# Tuning a nanobody against an LprI-like domain

The surface this nanobody covers is mostly helical, with exposed aromatic and aliphatic side chains lying among charged and polar ones. It belongs to a lysozyme inhibitor LprI-like N-terminal domain-containing protein from Paraburkholderia.

Target sequence: MLANCDANQMSLNFCAWRDRVVAEQKLQDVVEDKSAKFPSCKARLEKKIAGWKKRRDASCKKSAEVKYGGGSILPMEIAACQTAETDHMTKVVGSIRRCD

Starting nanobody: QVQLVESGGGLVQPGGSLRLSCAASGRDAGRISSYAMAWFRQAPGQGLEAVATISGDGSNTYYADSVKGRFTISRDNSKNTLYLQMNSLRAEDTAVYYCAAFDEDNLFDEYWGQGTLVTVSS

Structure prediction before any mutation:
């Protein structure tokens, strides 16, 4: 497995992208499991995730720009923020017990 | 407008070989030649795992430890095609394999295939 980016000579941007991709698949897996358990929630949950994703992206871009003002590490910082927010949303979705 | 399509998956016995291909098509398929590309896989009940990556010009490659020495990633930018040669296949390699292309300068500019199934079984 690719456990340690520092040891592998991959660019920090690529590693941050990989981590975001993995986190997003994990969220998608939990959303699918929840939708299977509560089929009437499926459309509402999909809409909630789509809206949240837009807010995540805007927030992470703004936060990184305020902190660094731009530059070569900005894509890495945005992706890292997205990973953290996605991990948090995975926990939120996993705790859903009903569709209200 | 880029579409990535994987092919070459199938059923193979342990110790066997397969070659996966990922072809870029569509109006903007030529843009892929400057993108880093990767193979990911997801086995049943497991999370998504990065398998191998290759830089846009093909000069840098990286492999997961579990596949080093058995798998080779390559690309042909004249055909906008990514390959994964898989040798000495094991049951643990059973997964859906996904092709991805990624602009390292813009982490939101990415493309994904729909996956191809590889089953390694007696």
């Amino acid at each position: 497995m690719l456990a340690n980016c520092d040891a592998n000579q991959m660019s920090l941007n690529f590693c941050a992208w990989r981590d975001r991709v993995v986190a997003e698949q994990k969220l998608q897996d939990v959303v699918e499991d929840k939708s299977a358990k509560f089929p009437s929630c499926k459309a509402r949950l999909e809409k909630k995730i789509a809206g949240w994703k837009k807010r995540r992206d805007a927030s992470c871009k703004k936060s990184a720009e305020v902190k660094y003002g731009g530059g070569s590490i900005l894509p890495m910082e945005i992706a890292a923020c997205q990973t953290a927010e996605t991990d948090h949303m995975t926990k939120v979705v996993g705790s859903i017990r009903r569709c209200d | 407008q880029v579409q990535l399509v994987e092919s070459g998956g199938g059923l193979v016995q342990p110790g066997g070989s397969l070659r996966l291909s990922c072809a870029a098509s569509g109006r903007d398929a030529g843009r892929i030649s400057s993108y880093a590309m990767a193979w990911f896989r997801q086995a049943p009940g497991q999370g998504l795992e990065a398998v191998a990556t290759i830089s846009g010009d093909g000069s840098n490659t990286y492999y997961a430890d579990s596949v080093k020495g058995r798998f080779t990633i390559s690309r042909d930018n004249s055909k906008n095609t990514l390959y994964l040669q898989m040798n000495s296949l094991r049951a643990e390699d059973t997964a859906v394999y996904y092709c991805a292309a990624f602009d390292e300068d813009n982490l939101f500019d990415e493309y994904w295939g729909q996956g191809t199934l590889v089953t390694v079984s007696s």

On the target, Phe14, Trp17, Arg20 and Val21 run along one helix, while Pro75, Ile78 and Gln82 sit on another helical stretch. The nanobody meets them with its CDR2 and CDR3 loops and part of its framework. Residues are numbered sequentially along each chain, without an antibody numbering scheme. All structures and binding changes here are computed predictions, not measurements. Each mutant is made from the best design so far and compared with it.

1. E104V, in CDR3, is predicted to bind worse than the starting design. The binder's Glu104 makes a backbone hydrogen bond to the target's Asn13. Valine could keep such a bond in principle, but it branches close to the main chain and may favor another loop shape. The mutant cannot be placed reliably on the target, so this remains a guess.

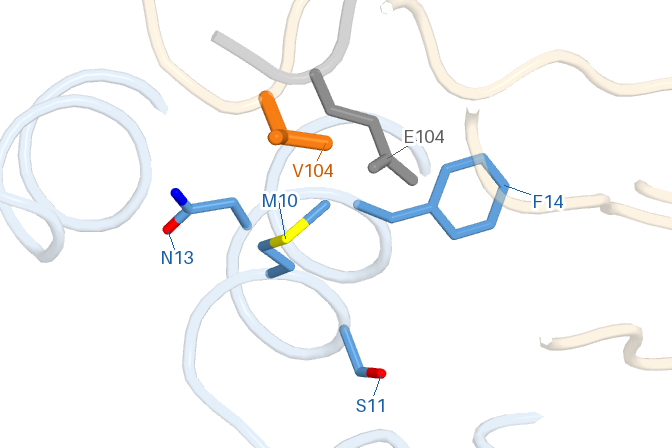
E104V, with the old side chain in gray, the new one in orange, and target residues Met10, Ser11, Asn13 and Phe14 in blue. Dashes in these pictures mark polar contacts in a single prediction; the text goes by what most predictions agree on, which may be fewer bonds.

2. E110I, further along CDR3, brings a large predicted loss. Glu110 lies against the target's Trp17, hydrogen bonds to it and forms a salt bridge with Arg20. Isoleucine offers a greasy surface but neither a charge nor a side-chain acceptor. Losing the polar interactions is the likely cost, although there is no dependable model of the mutant complex to confirm it.

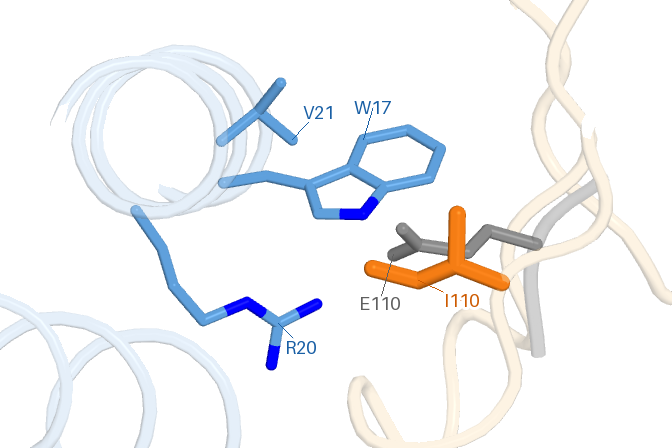
E110I beside the target's Trp17, Arg20 and Val21.

3. E110L also scores far below the starting design, and its position on the target is uncertain. Leucine branches one carbon further from the backbone than isoleucine and is just as unable to pair with the target's Arg20. The similar result from a different shape suggests that the missing carboxylate is the problem.

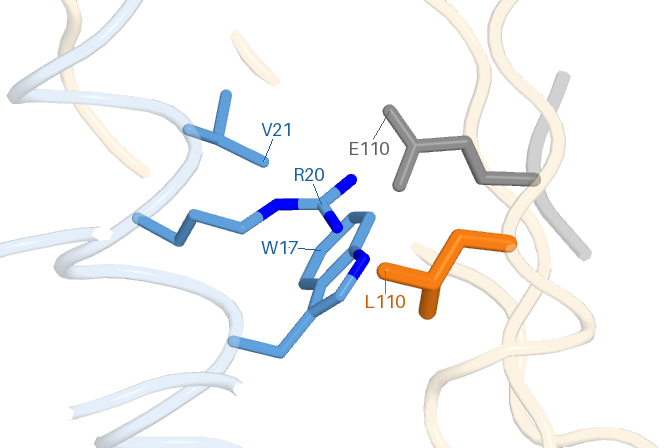
E110L with target residues Trp17, Arg20 and Val21.

4. L107I, in CDR3, is predicted to be tolerated, with no real change in binding. Leu107 touches the target's Asn13, Trp17 and Pro75, and its backbone hydrogen bonds to Arg20. Isoleucine keeps only Pro75, while the binder's Tyr62 picks up the target's Asn4. The lost contacts may be worth little, or may be offset. The starting design remains the best so far.

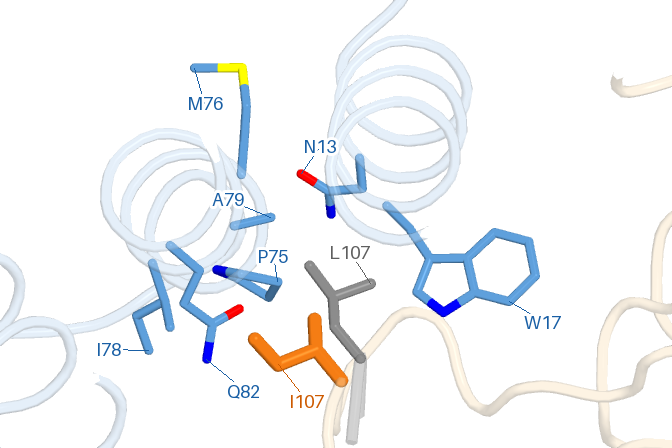
L107I among target residues including Asn13, Trp17, Pro75 and Ile78.

5. A38L, in CDR1, is expected to give a weaker binder. Ala38 only grazes the target's Phe14, and a larger hydrophobic side chain can help where there is a cavity to fill. Here leucine may instead crowd the interface, though the prediction settles on no clear arrangement that would show a clash. Alanine stays.

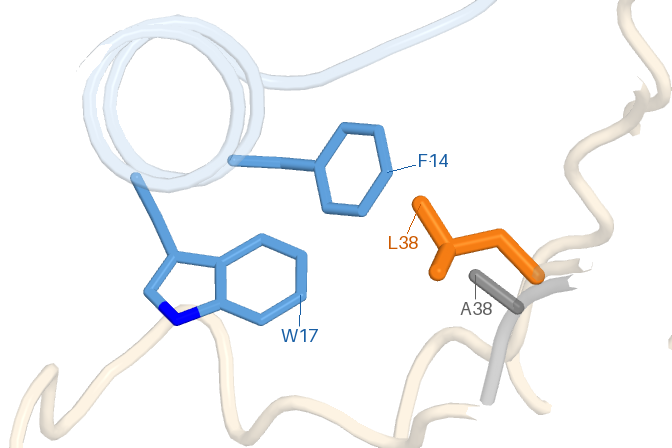
A38L near the target's Phe14 and Trp17.

6. F102M, in CDR3, is predicted to be damaging. The ring of Phe102 rests against the target's Phe14 and Trp17, forming an aromatic cluster. Methionine is hydrophobic too, but it is flexible and has no flat face, so it probably fits those rings less well. Its own contacts cannot be modelled with confidence.

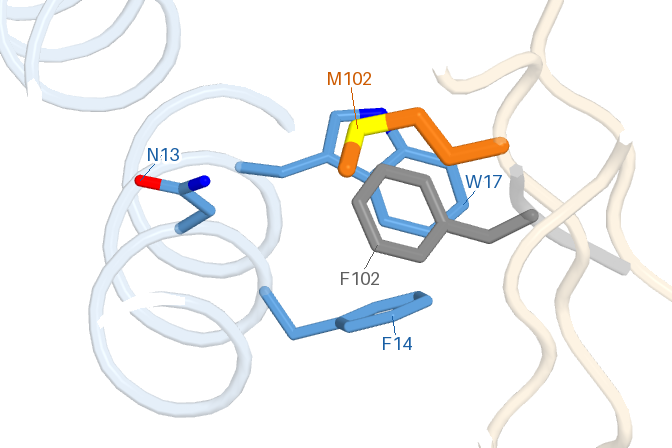
F102M with the target's Asn13, Phe14 and Trp17.

7. E110Y scores below the starting design. Tyrosine cannot replace the glutamate's salt bridge to the target's Arg20. Its ring and hydroxyl might still offer something to Trp17, which would fit a smaller predicted loss than with isoleucine or leucine, but the modelled complex is too uncertain to tell. Glu110 is retained.

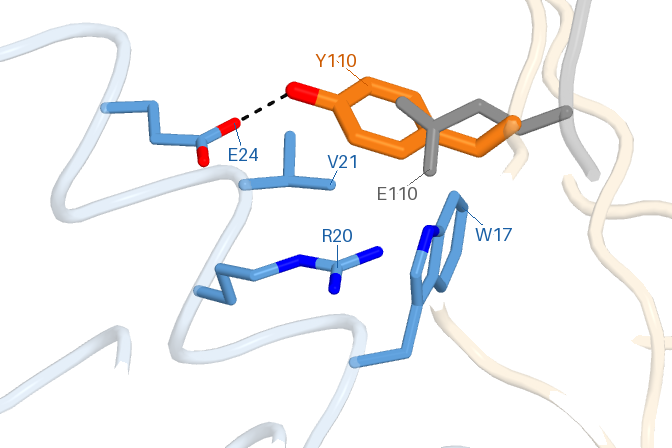
E110Y alongside target residues Trp17, Arg20, Val21 and Glu24.

8. T53W, in CDR2, is predicted to bind better. Thr53 reaches only the target's Phe14, whereas tryptophan spans both Phe14 and Met10. Covering more of this hydrophobic patch with a broad indole ring plausibly outweighs the loss of the backbone hydrogen bond from the binder's Leu107 to the target's Arg20. This mutant becomes the best design so far.

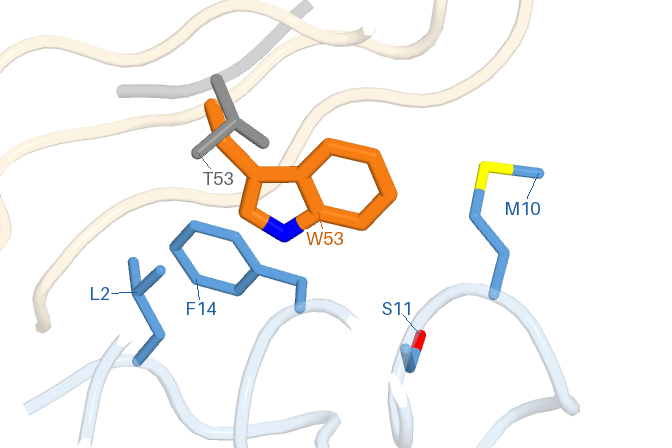
T53W with the target's Leu2, Met10, Ser11 and Phe14.

9. W53M is a predicted loss against the new best design. Methionine keeps the target's Phe14 but leaves Met10, touching Trp17 and Arg18 instead, and the binder's Ala38 also meets Trp17. These new contacts apparently do not make up for a rigid ring lying across Met10 and Phe14, so Trp53 stays.

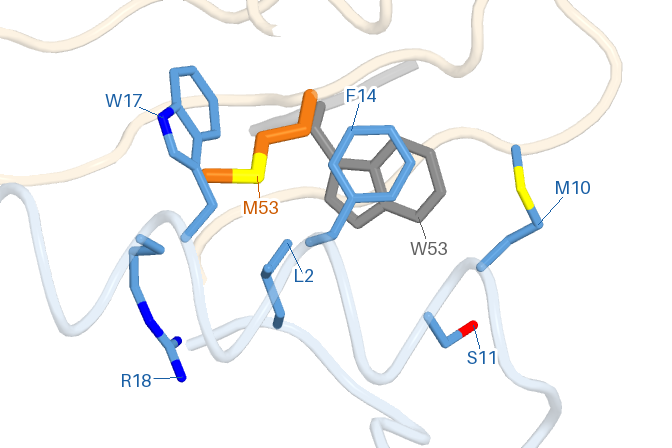
W53M amid target residues including Met10, Phe14, Trp17 and Arg18.

10. F102Y is predicted to be advantageous. Tyrosine sits against the target's Phe14 and Trp17 as phenylalanine does. Elsewhere, the binder's Asn60 gains contact with the target's Met10 as Glu104 loses it, and the Leu107 backbone regains its hydrogen bond to Arg20. The added hydroxyl has no evident target partner, so it may act by subtly repositioning the loops. Tyr102 is carried forward with Trp53.

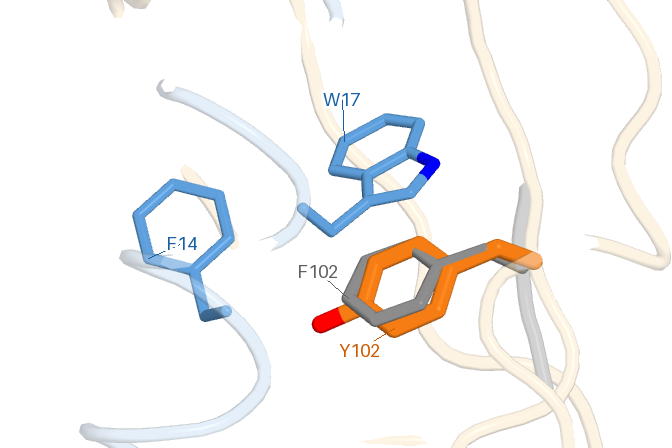
F102Y next to the target's Phe14 and Trp17.

11. L107A scores about level with the best design so far. Alanine touches the target's Pro75 and Ile78, giving up leucine's contacts with Asn13, Trp17 and Arg20. The binder's Phe108 gains the target's Asp57, while framework Gln42 loses its hydrogen bond to the target's Asp29. Leucine's bulk seems dispensable, but with no predicted gain the substitution is not kept.

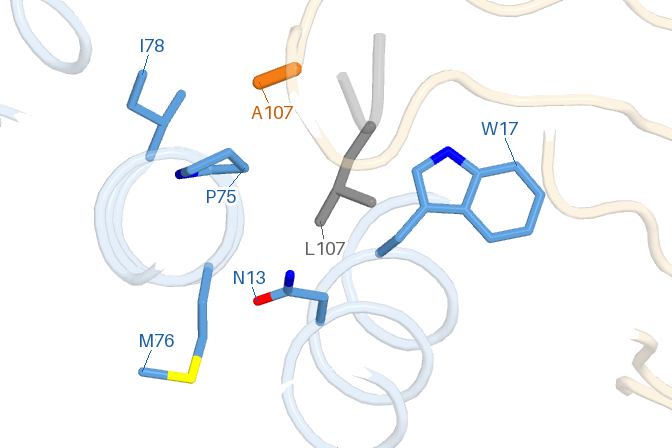
L107A with target residues Asn13, Trp17, Pro75, Met76 and Ile78.

12. With Y102I, the nanobody is expected to be a weaker binder. Isoleucine holds on to the target's Trp17 but loses Phe14. The binder's Leu107 also leaves Asn13 and Trp17, and Gln42 no longer bonds to Asp29, although Ala38 gains the target's Trp17 and Phe108 gains its Asp57 and Lys61. Together with F102M, this suggests that position 102 needs an aromatic ring.

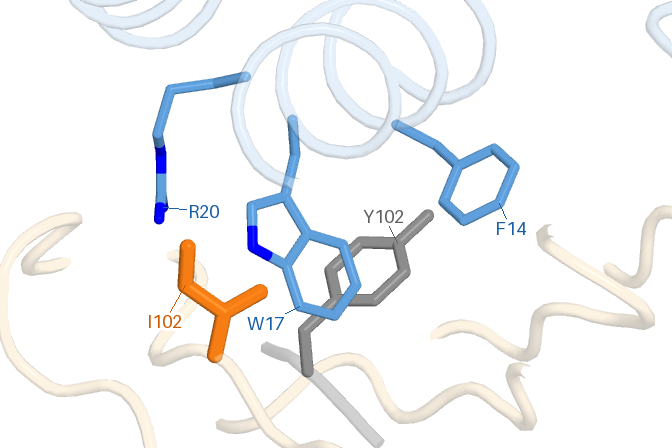
Y102I beside the target's Phe14, Trp17 and Arg20.

13. W53I is predicted to bind far worse. Isoleucine contacts the target's Phe14 and Trp17 but, like methionine, misses Met10. The binder's Phe40, Gln42 and Leu107 also part from the target's Arg18, Asp29 and Asn13, respectively, while Ala38 gains Trp17 and Phe108 gains Asp57. A short, branched side chain seems unable to span the patch and may change how the whole nanobody sits.

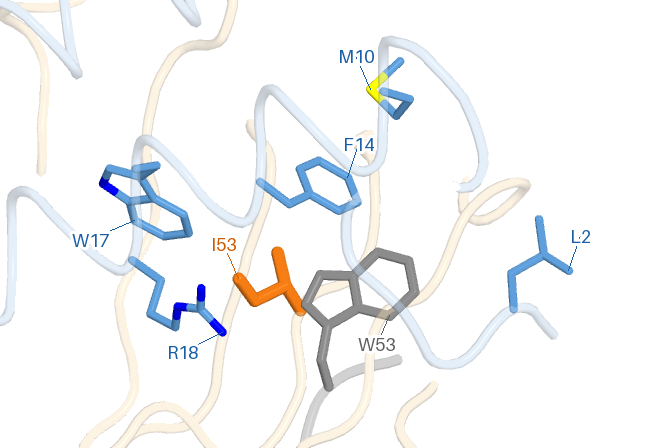
W53I with target residues Leu2, Met10, Phe14, Trp17 and Arg18.

14. L107V leaves predicted binding essentially unchanged. Like alanine, valine touches the target's Pro75 and Ile78 in place of leucine's wider reach, and again the binder's Phe108 gains Asp57 while Gln42 loses Asp29. Every residue tried here keeps Pro75, so a modest nonpolar contact may be enough. Leu107 remains in place.

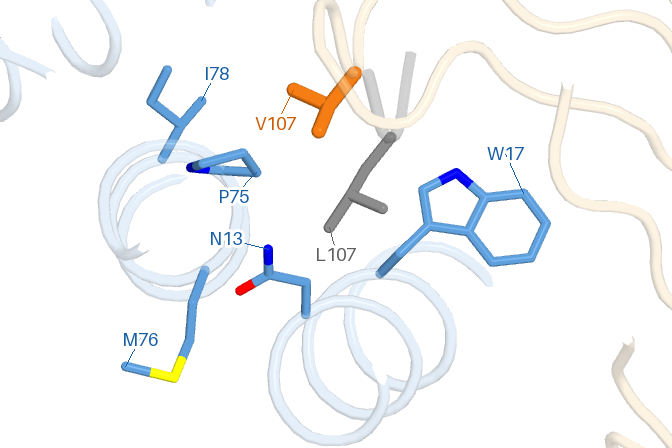
L107V near the target's Asn13, Trp17, Pro75, Met76 and Ile78.

15. W53F scores below the best design so far. Phenylalanine still touches the target's Met10 and Phe14, and the binder's Tyr62 settles against Ser11. However, Gln42 loses its bond to the target's Asp29, and Leu107 loses both Asn13 and its backbone bond to Arg20. Reaching the same partners appears insufficient, and the larger surface of tryptophan probably matters as well.

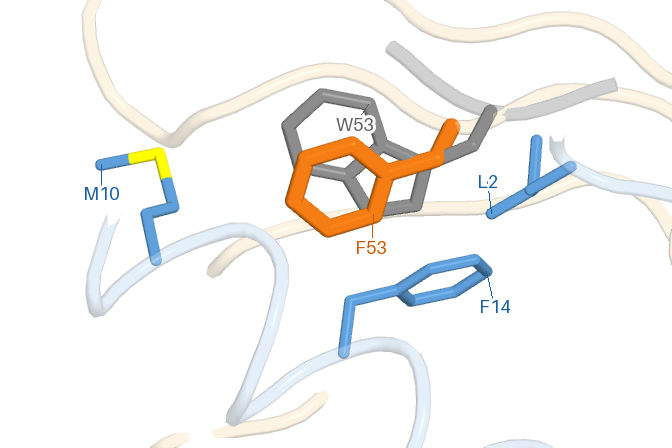
W53F alongside target residues Leu2, Met10 and Phe14.

16. G56S, in CDR2, yields a predicted gain. Neither glycine nor serine makes lasting contact with the target, so the contacts do not explain the result. Serine allows fewer backbone conformations and might steady the loop that carries Trp53. Ser56 joins Trp53 and Tyr102 in the best design so far.

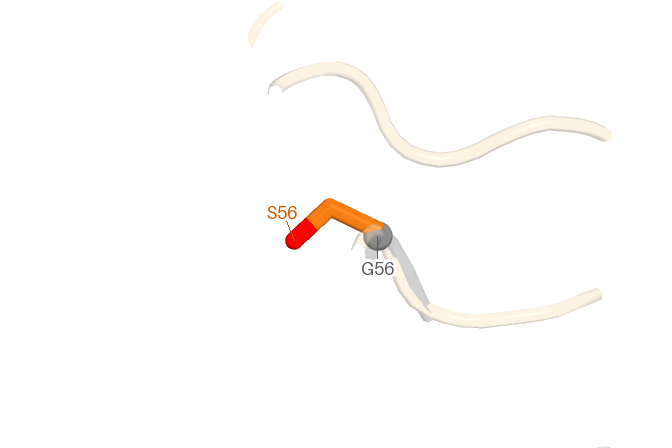
G56S, with no target residue near enough to be drawn.

17. F108Y, in CDR3, is predicted to be damaging. Phe108 now lies against the target's Pro75, Ile78 and Ala79, all nonpolar. Tyrosine shifts to Ile78 and Gln82, and the neighboring Leu107 loses its backbone bond to the target's Arg20. A hydroxyl is costly to bury without a partner, which may push the ring off this patch. Phe108 stays.

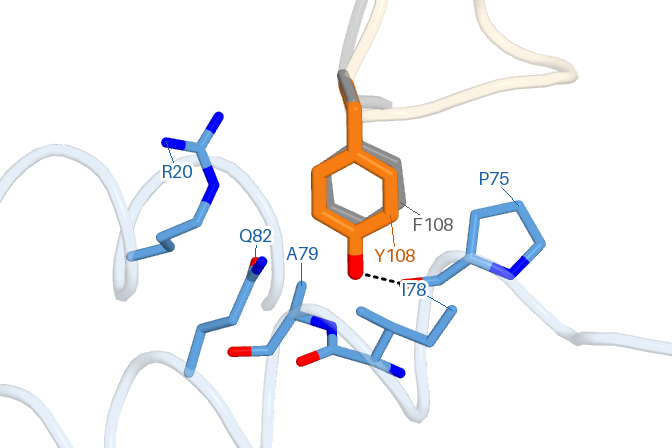
F108Y with the target's Arg20, Pro75, Ile78, Ala79 and Gln82.

18. Y62N, in CDR2, is predicted to bind worse. Tyr62 touches the target's Leu2 and hydrogen bonds to Ser11. Asparagine keeps Leu2 but bonds instead to the backbone of the target's Ala3, as does the backbone of the binder's Tyr63. The binder's Ala38 and Glu110 gain packing against Phe14 and Trp17, respectively, while Ser55 loses Met10 and Glu104 its backbone bond to Asn13. The shorter side chain may trade a useful hold on the helix for a poorer one on the target's N-terminal loop.

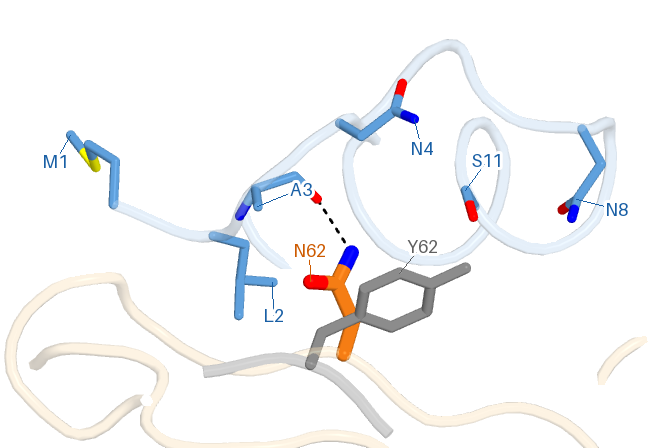
Y62N among target residues including Leu2, Ala3, Asn8 and Ser11.

The best design overall is T53W+F102Y+G56S. It is predicted to bind far better than the starting nanobody, and its interface is modelled with confidence.

Final nanobody: QVQLVESGGGLVQPGGSLRLSCAASGRDAGRISSYAMAWFRQAPGQGLEAVAWISSDGSNTYYADSVKGRFTISRDNSKNTLYLQMNSLRAEDTAVYYCAAYDEDNLFDEYWGQGTLVTVSS

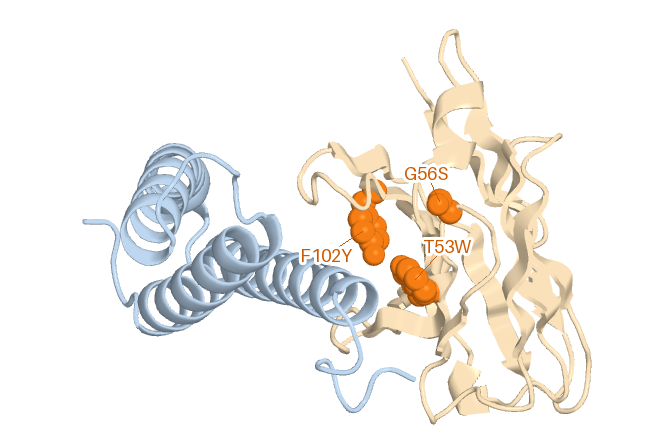
The final complex, with the target in pale blue, the binder in pale orange and the side chains that differ from the start as orange spheres.

Against this target, the predictions favor aromatic cover for Met10, Phe14 and Trp17. Binder position 53 does best with tryptophan across Met10 and Phe14, and position 102 with a ring, preferably tyrosine, against Phe14 and Trp17. Beside that cluster, they favor glutamate at 110, which pairs with the target's Arg20 and hydrogen bonds to Trp17.

Around this core, the preferred binder residues are phenylalanine at 108 for the nonpolar patch around the target's Ile78, tyrosine at 62 to reach Ser11, a small alanine at 38, and serine at 56, whose effect seems indirect. Position 107 accepts aliphatic side chains of several sizes. Framework residues Phe40 and Trp112 also cover the target's Trp17 and Val21, but no substitution tests them.

The changes to avoid, as far as the predictions go, are shrinking Trp53, removing the ring at 102 or 62, placing valine at 104 or leucine at 38, adding a hydroxyl at 108, and especially replacing the charge at 110 with an aliphatic side chain.